# Fitting an antibody to a charged and greasy surface

A site that mixes acidic, basic and nonpolar side chains poses a chemical problem: a binder must cover the greasy parts without burying unpartnered charges. Here that site spans helix, strand and loop on a short chain dehydrogenase-like proteobacteria domain-containing protein from Erythrobacteraceae, and the binder is an antibody Fv.

Target sequence: MGEARHVDWECQRDLPQGALNAHTFFVSQMLPIVREAIEDAACLSLTVALPPAGSDHDGWRKSLAGDLARTYAPKRVNIAGGEPGAALDRVLDYLKDAPGVTGHYVQAHD

Starting antibody: VH: EVQLVQSGAEVKKPGASVKVSCKASGFNFLVGPFHWVRQRPGQGLEWIGWIDPENLDTMFDPKFQGKARITVDASISTAYLELSRLRSDDTAVYYCSRLLLRYWGQGTLVTVSS VL: AVVMTQTPLSLPVTLGQPASISCKSSQSKLQKNGFPVENWFQQRPGQSPKRLIYLLKNRTSGVPDRFSGSGSGTDFTLKISRVEAEDLGVYYCWQLLGFPGTFGQGTKLEIK

Predicted structure:
């Protein structure tokens, strides 16, 4: 059946400080799990929810979202940023059910 | 269709070695580690370790370090668990698993007895 | 090593009633060489384990929606909203937040 075809992966901790350190951590610790989850044929889309970060992180977050989306097309892959709460939930809900929306980094704002 | 098919049951004497195979099909063989998990009679699941088939790195629970060896042969899409210096308390069902432990082999019973 | 403590170890239930299984880790932080993974499994007698919930909240395809996972920090919960006869078996949590990966001890779900 197709009921569990979208994966939300919410990061359970703060990332290391500094854009380079956070990027390196994501690639070493989270990217293998993203690849493993999205390679499952039952997964049609995946969103990684990361904690909020300053604009110096925008570059690596946007680039990685794009690379993942291109690699796994036609599956959708997006990255969300924000504190746990209603604003992030709205972004996650939007990305879950948005046909054609892929390769984006979307930040939640109150 | 993803499948993990393991080799058949083994009966070994203490001190011997055993090599269990796990053949994978239906997905990209190189994505994600092969996990090996043990279940002794009447007991819970115990994680043994894994191998990343892309770079061949392994990780083990310390209690299996030196007891277990995990390898792959990508040309036949197969992972192996080798156990050495078997003891009676190594009697268990051994499972392989992949894709965030989504798919499991049928299990291989290894019995160690005199 | 990260210890996953499950409670209860035996859970007698009445069919049609809810059930809840708790799993607590001895450590809430992702270790240097760990992965942020928290999964739940069901094992029926004589069968291989079956993944129910992965990456904390995601239900595996084909798993009924009466199963749900939640948690944060050190505390993780598997809930079954209305127990059916097919749900009987042993349930395990598993983590790789800290190396090595570890299973909880198991919770046997059985009919009163």
């Amino acid at each position: 059946m197709g009921e569990a075809r979208h994966v939300d992966w919410e990061c359970q901790r703060d990332l290391p400080q500094g854009a380079l350190n956070a990027h390196t951590f994501f690639v070493s610790q989270m990217l293998p799990i993203v690849r493993e989850a999205i390679e499952d044929a039952a997964c049609l889309s995946l969103t990684v929810a990361l904690p909020p970060a300053g604009s110096d992180h925008d570059g690596w977050r946007k680039s990685l979202a794009g690379d993942l989306a291109r690699t796994y097309a036609p599956k959708r892959v997006n990255i969300a940023g924000g504190e746990p709460g209603a604003a992030l939930d709205r972004v996650l809900d939007y990305l879950k059910d948005a046909p054609g929306v892929t390769g984006h980094y979307v930040q939640a704002h109150d | 269709e993803v499948q993990l098919v393991q080799s058949g049951a083994e009966v070994k004497k203490p001190g011997a070695s055993v090599k269990v195979s796990c053949k994978a099909s239906g997905f990209n063989f190189l994505v994600g580690p092969f996990h090996w998990v043990r279940q002794r009679p009447g007991q819970g699941l115990e994680w043994i370790g894994w191998i990343d088939p892309e770079n061949l790195d392994t990780m083990f629970d310390p209690k299996f370090q030196g007891k277990a060896r995990i390898t792959v042969d990508a040309s036949i899409s197969t992972a192996y668990l080798e156990l050495s210096r078997l003891r009676s308390d190594d009697t268990a069902v051994y499972y392989c698993s992949r894709l965030l432990l989504r798919y499991w082999g049928q299990g291989t019973l290894v019995t160690v007895s005199s | 090593a990260v210890v996953m403590t499950q409670t209860p170890l035996s859970l007698p239930v009445t069919l049609g009633q809810p059930a809840s299984i708790s799993c607590k880790s001895s450590q809430s932080k992702l270790q240097k060489n760990g992965f942020p993974v928290e999964n739940w499994f069901q094992q029926r007698p004589g069968q291989s384990p079956k993944r129910l919930i992965y990456l904390l909240k995601n239900r595996t395809s084909g798993v009924p929606d009466r199963f749900s996972g939640s948690g944060s920090g050190t505390d993780f919960t598997l809930k079954i909203s209305r127990v059916e006869a097919e749900d009987l078996g042993v349930y395990y949590c598993w983590q790789l937040l800290g190396f090595p990966g570890t299973f909880g001890q198991g919770t046997k779900l059985e009919i009163k």

All structures and outcomes are computed, not measured, with each effect drawn from comparing how a prediction model scores the interfaces.

H: and L: mark the antibody's heavy and light chains, numbered sequentially along each, and unprefixed residues belong to the target. At the start, the heavy chain meets the helix carrying R35, E36 and E39, along with D40 just beyond it. The light chain reaches that helix's I33 and the strand from V7 to E10. Each mutant is made from, and compared with, the working design, the best so far.

## L:S61D + L:G101A

What do an acid in CDR-L2 and an added methyl in CDR-L3 do together? The mutant ranks far higher and becomes the working design. Position L:61 only grazes A4 and A42 before and after, and L:101 makes no lasting contact. The visible change is in CDR-L1, where L:Q31 and L:K32 gain backbone hydrogen bonds to R13 while contacts with F25, Q29 and P32 are lost. The effect may be indirect, and neither mutation can be credited alone.

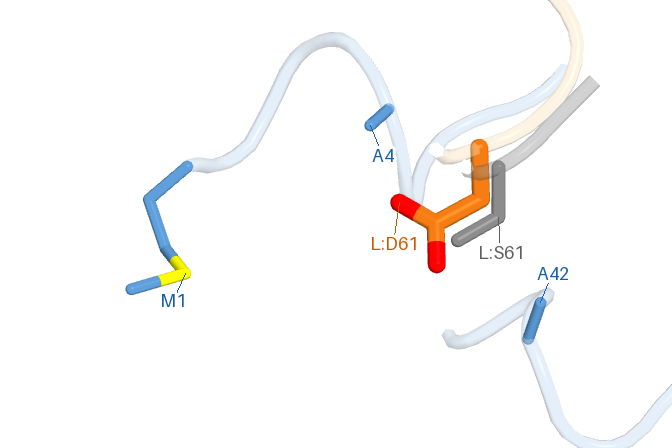
L:S61D near M1, A4 and A42, with the old side chain gray, the new one orange and target residues blue. The close-ups each come from a single predicted structure, whose polar contacts are dashed; the description keeps to bonds found in a majority of the models.

## L:D61L

How does leucine compare with that new aspartate? It is predicted to bind more tightly and is carried forward. L:L61 packs against A4, R5 and A42, where aspartate hardly made contact, and L:L55 picks up packing with I33. Two alanines and the aliphatic stem of an arginine plausibly suit a sizeable nonpolar neighbor.

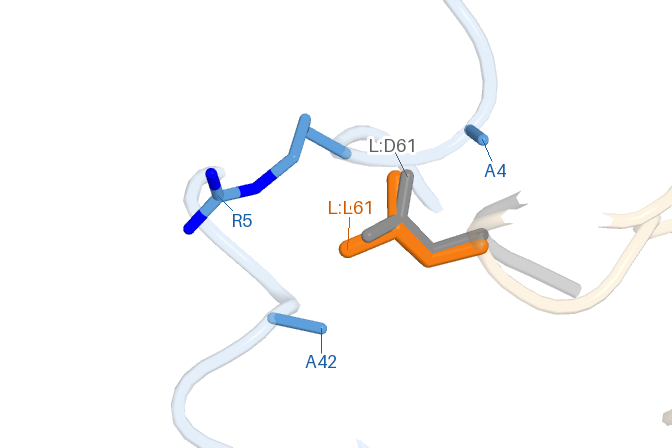
L:D61L with A4, R5 and A42.

## H:R102L + L:L55V

What follows from removing a CDR-H3 charge and shortening a CDR-L2 leucine? The pair is predicted to be strongly deleterious and is dropped. Leucine cannot make the salt bridge from H:R102 to D40, and L:V55 keeps I33 but loses W9. The antibody shifts, gaining a salt bridge from L:E38 to R13 but losing that from H:E54 to R35. Either mutation could be responsible.

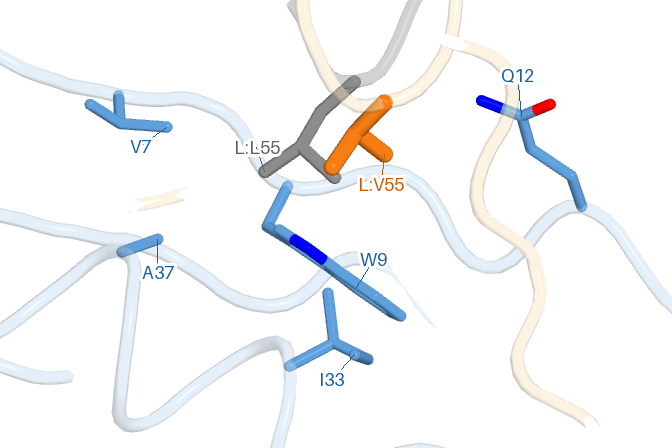
L:L55V with V7, W9, Q12, I33 and A37.

## L:L61F

Does an aromatic ring differ from leucine at this CDR-L2 position? The change is predicted to be neutral, and leucine stays. Phenylalanine lies against the same A4, R5 and A42, suggesting that the patch accepts either nonpolar shape without rewarding extra bulk.

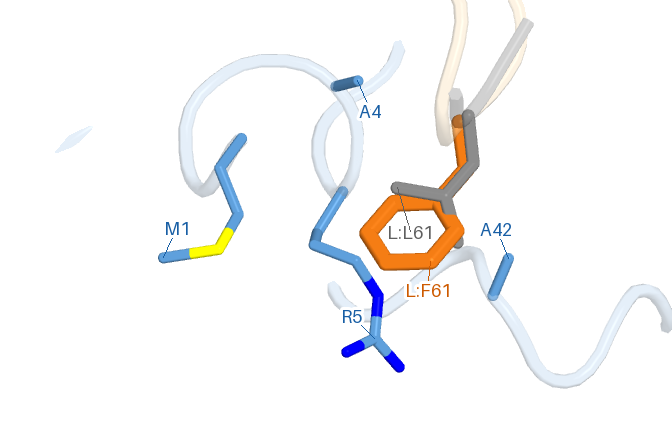
L:L61F with M1, A4, R5 and A42.

## H:L99I + H:Y103K

How does CDR-H3 take an isoleucine and a lysine? The mutant ranks lower and is set aside. H:I99 retains the backbone hydrogen bond to E36 and adds packing on D40, while CDR-H1 gains contacts with E36 and E39. However, H:Y103 both hydrogen-bonded to D40 and packed against it, and lysine holds no stable contact despite its complementary charge. That loss is a plausible cause, though this pair cannot establish it.

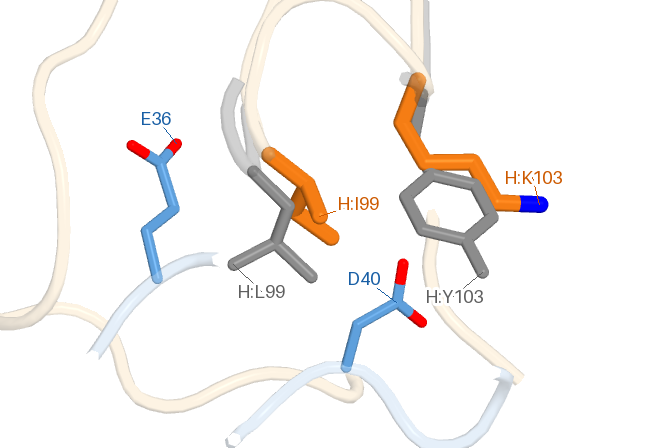
H:L99I + H:Y103K with E36 and D40.

## L:F35N

What happens when a CDR-L1 phenylalanine becomes a small amide? The mutant is predicted to bind much more weakly, so the working design stands. The ring lay among W9, C11, R13, F25 and M30, whereas asparagine packs only against Q12 and R13. H:Y103 also loses D40. In this setting, the amide seems to give up broad nonpolar contact for little in return.

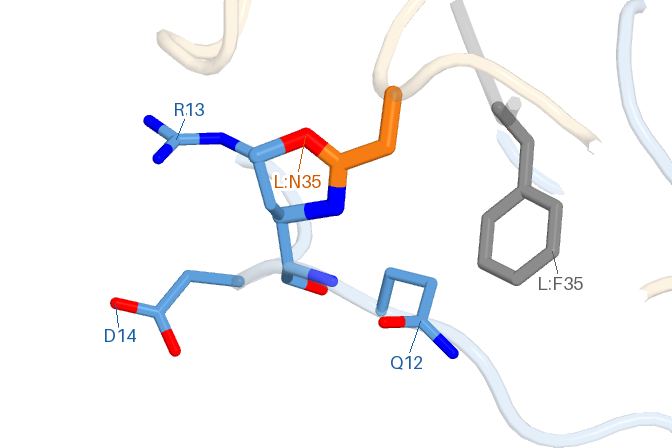
L:F35N with Q12, R13 and D14, the old binder overlaid on the new pose.

## L:P36Y + L:L61M

What about tyrosine in CDR-L1 together with methionine in CDR-L2? The mutant is far inferior by the score and is discarded. Previously L:P36 rested on R13 and L:L61 on A4, R5 and A42, but now the model cannot place the antibody reliably. Losing proline may loosen CDR-L1, although methionine's share of the effect is unknown.

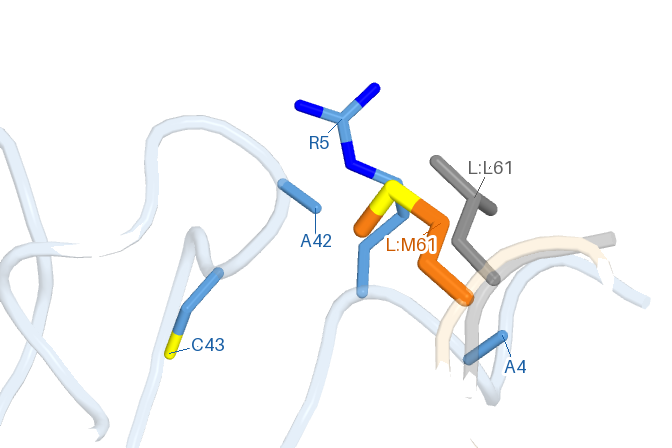
L:L61M with A4, R5, A42 and C43, the mutant overlaid on the earlier design's pose.

## L:R59K

Can one basic residue stand in for another in CDR-L2? The swap is predicted to be very harmful, and arginine remains. Both side chains merely brush A4. Elsewhere, L:V37 and L:L55 lose I33 while H:L99 gains packing on E36. The contacts at L:59 itself do not explain so large an effect.

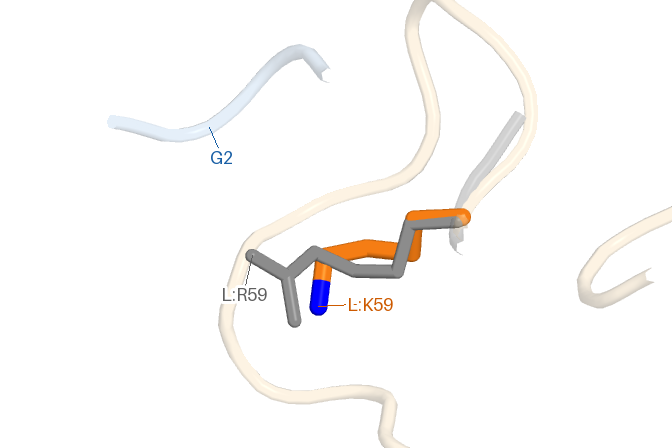
L:R59K with G2.

## H:Y103N

Can asparagine take the place of the CDR-H3 tyrosine? The mutant ranks far lower and is not kept. No dependable pose emerges to compare with tyrosine's hydrogen bond and packing at D40. Asparagine can donate hydrogen bonds, but it probably lacks the reach and flat surface that tyrosine supplies here.

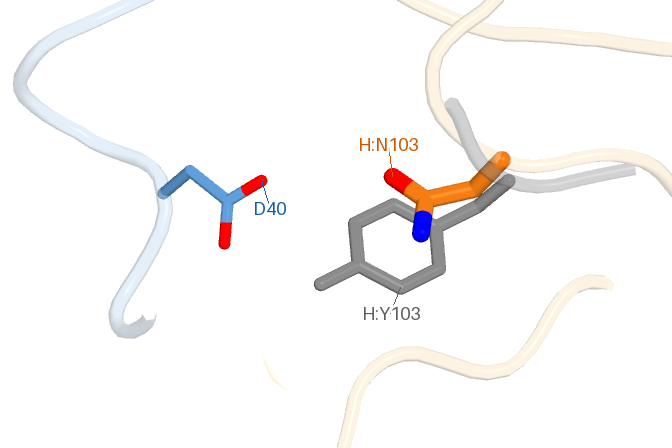
H:Y103N with D40, the mutant overlaid on the earlier design's pose.

## H:L99I

What does this CDR-H3 isoleucine do on its own? It is predicted to be harmless, with no clear gain, so leucine stays. The hydrogen bond to E36 survives, as expected for one made through the backbone. New packing on D40 and E39 comes with lost light-chain packing on I33 and A4. This points to H:Y103K as the likely cost in the earlier pair.

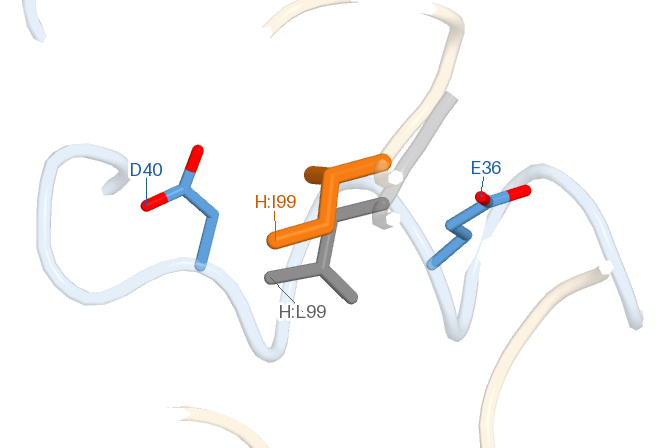
H:L99I with E36 and D40.

## L:G34E

How does glutamate fare in place of a CDR-L1 glycine? It is predicted to be strongly deleterious and is left behind. Glycine made a backbone hydrogen bond to R13, whereas glutamate finds no lasting partner, not even that arginine. The pose moves, parting H:Y103 from D40 and L:L55 from I33. The loop may need a backbone shape that glycine adopts most easily.

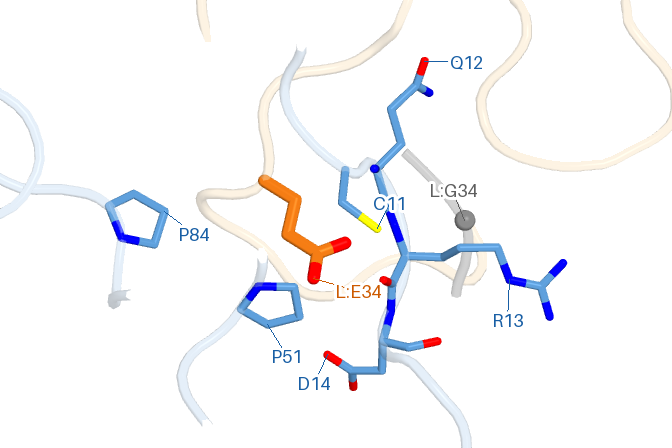
L:G34E with C11, Q12, R13 and D14, the old binder overlaid on the new pose.

## H:P33Y + L:L30E + L:F35N

What happens when the asparagine returns alongside changes in CDR-H1 and CDR-L1? The combination is superior by the score and becomes the working design. L:N35 now packs against W9, C11 and M30 and hydrogen-bonds to the backbone of E10 and Q12, which phenylalanine's ring cannot do. Framework residue L:G73 also bonds to Q12, though L:L55 loses I33.

H:Y33 makes a backbone hydrogen bond to E36, which proline, lacking an amide hydrogen, only skimmed. L:E30 gives up leucine's faint contact with R13. No single mutation earns the credit, but asparagine's value appears to depend on surroundings that let its amide find partners.

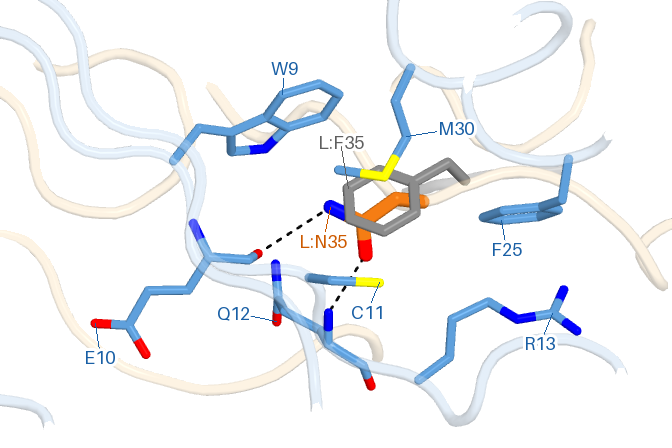
L:F35N with W9, E10, C11, Q12, R13, F25 and M30.

## H:Y33G + L:L55F

What comes of removing a ring from CDR-H1 and adding one to CDR-L2? The mutant is predicted to bind far more weakly and is dropped. H:G33 keeps the backbone bond to E36, and L:F55 extends leucine's contact with W9 to V7, I33 and A37. Yet H:V31 loses R35, H:L99 loses its bond to E36, and L:V37 loses I33. The larger ring may displace its neighbors, or glycine may loosen CDR-H1.

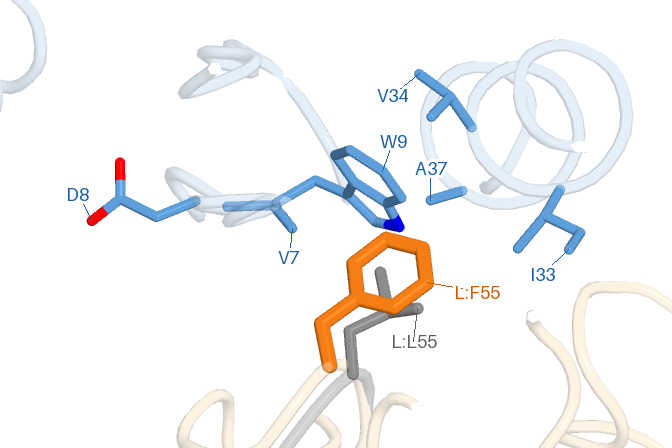
L:L55F with V7, D8, W9, I33, V34 and A37.

## L:G34Y + L:P36Q

How does CDR-L1 respond to replacing the glycine and proline around L:N35? The mutant ranks much lower, and both original residues stay. Tyrosine packs on F25, which glycine only approached, while glutamine loses proline's light touch on W9 and Q12. L:N35 loses W9 and its bond to E10, and H:Y103 loses its bond to D40. The flanking residues may shape the turn that positions asparagine, though their effects cannot be separated.

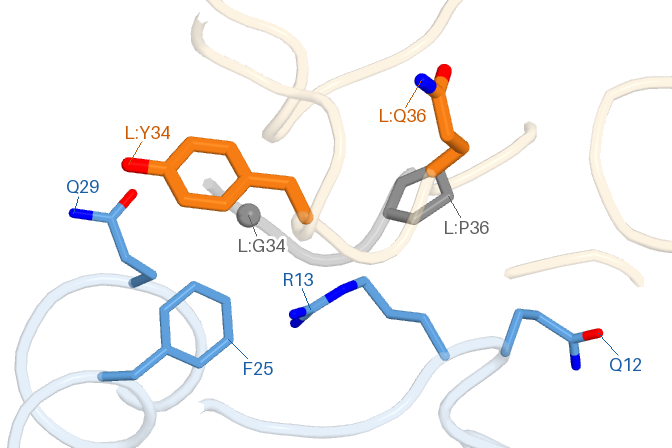
L:G34Y + L:P36Q with Q12, R13, F25 and Q29.

## L:Y54S

What does shrinking a framework tyrosine beside CDR-L2 do? It is predicted to be very harmful and is not adopted. Tyrosine packed against V7, while serine makes no stable contact. The bonds from L:N35 to E10 and from L:G73 to Q12 also disappear, so the ring probably helps seat the light chain along the strand.

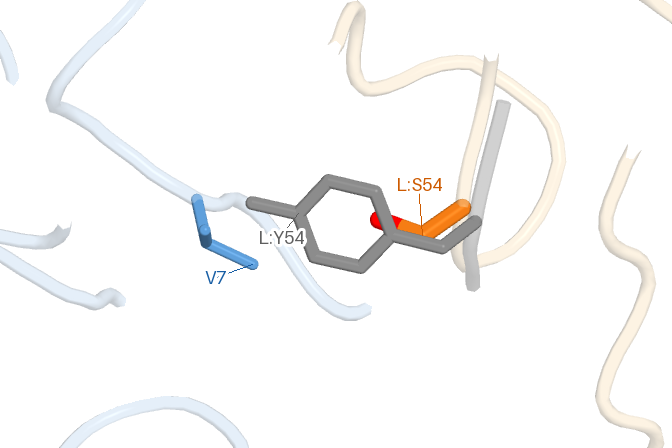
L:Y54S with V7.

## H:V31L

How much does one more carbon in CDR-H1 matter? The mutant is far inferior by the score, so valine stays. Valine packed against both R35 and E39, but leucine keeps only E39. Although H:Y33 gains packing on P32 and E36, H:Y103 loses its bond to D40 and L:N35 loses W9 and E10. Valine's compact shape may fit the helix better.

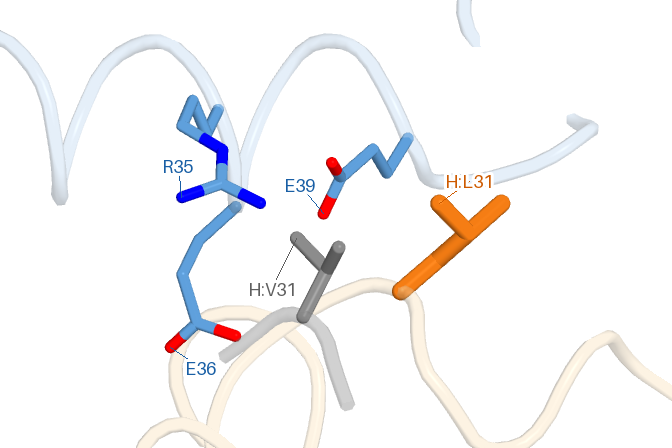
H:V31L with R35, E36 and E39.

## L:L55Q

Can a polar side chain of similar size replace the CDR-L2 leucine? The mutant is predicted to bind much more weakly and is discarded. Leucine rested against W9, and with glutamine the model finds no convincing placement. An amide is probably a poor match for the greasy surface around W9 and I33.

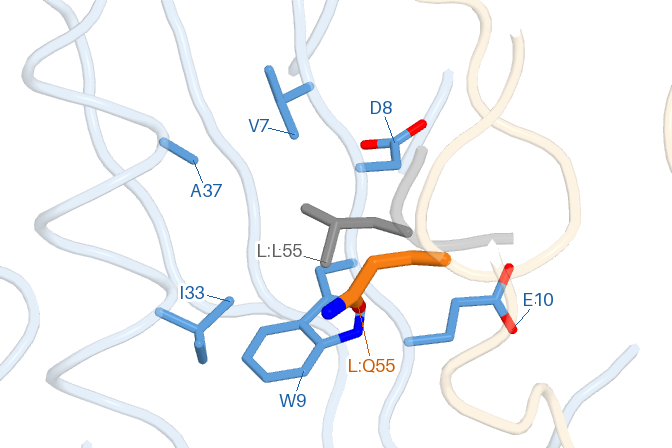
L:L55Q with V7, D8, W9, E10, I33 and A37, the mutant overlaid on the earlier design's pose.

## The resulting design

The best design overall carries H:P33Y + L:L30E + L:F35N + L:S61L + L:G101A. It ranks far higher than the start, and its interface is predicted with confidence.

Final antibody: VH: EVQLVQSGAEVKKPGASVKVSCKASGFNFLVGYFHWVRQRPGQGLEWIGWIDPENLDTMFDPKFQGKARITVDASISTAYLELSRLRSDDTAVYYCSRLLLRYWGQGTLVTVSS VL: AVVMTQTPLSLPVTLGQPASISCKSSQSKEQKNGNPVENWFQQRPGQSPKRLIYLLKNRTLGVPDRFSGSGSGTDFTLKISRVEAEDLGVYYCWQLLGFPATFGQGTKLEIK

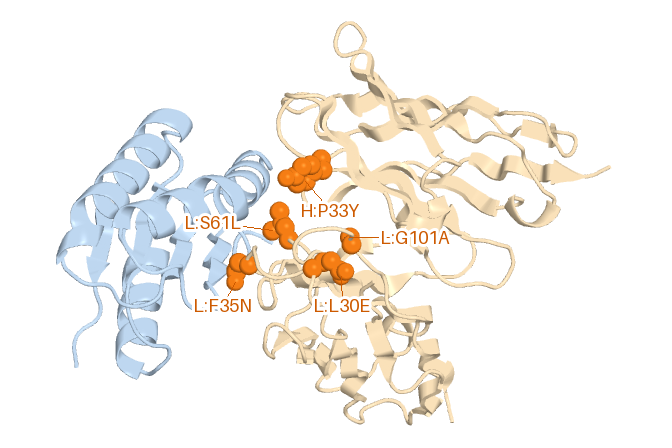
The whole final complex, with the target pale blue, the binder pale orange and side chains that differ from the start as orange spheres.

## What this target wants

Along the helix and at D40, the predictions favor precisely placed partners. H:Y103 offers D40 both a ring and a hydrogen bond, and compact H:V31 spans R35 and E39. The modelled interface also holds salt bridges from H:R102 to D40 and H:E54 to R35, with backbone bonds to E36 from H:Y33, H:L99 and H:L100. Leucine or isoleucine serves at H:99.

On the nonpolar patches, they favor tyrosine at L:54 against V7, leucine at L:55 against W9, and leucine or phenylalanine at L:61 against A4, R5 and A42. H:L100 and L:V37 cover I33. Asparagine at L:35 can bond to the backbone of E10 and Q12, but it is favored only in combination with H:P33Y + L:L30E.

The predictions argue against shrinking L:Y54, making L:L55 polar, putting asparagine or probably lysine at H:103, or using leucine at H:31. They also favor keeping L:G34, L:R59 and, less certainly, L:P36, even though these touch the target only lightly in the final design.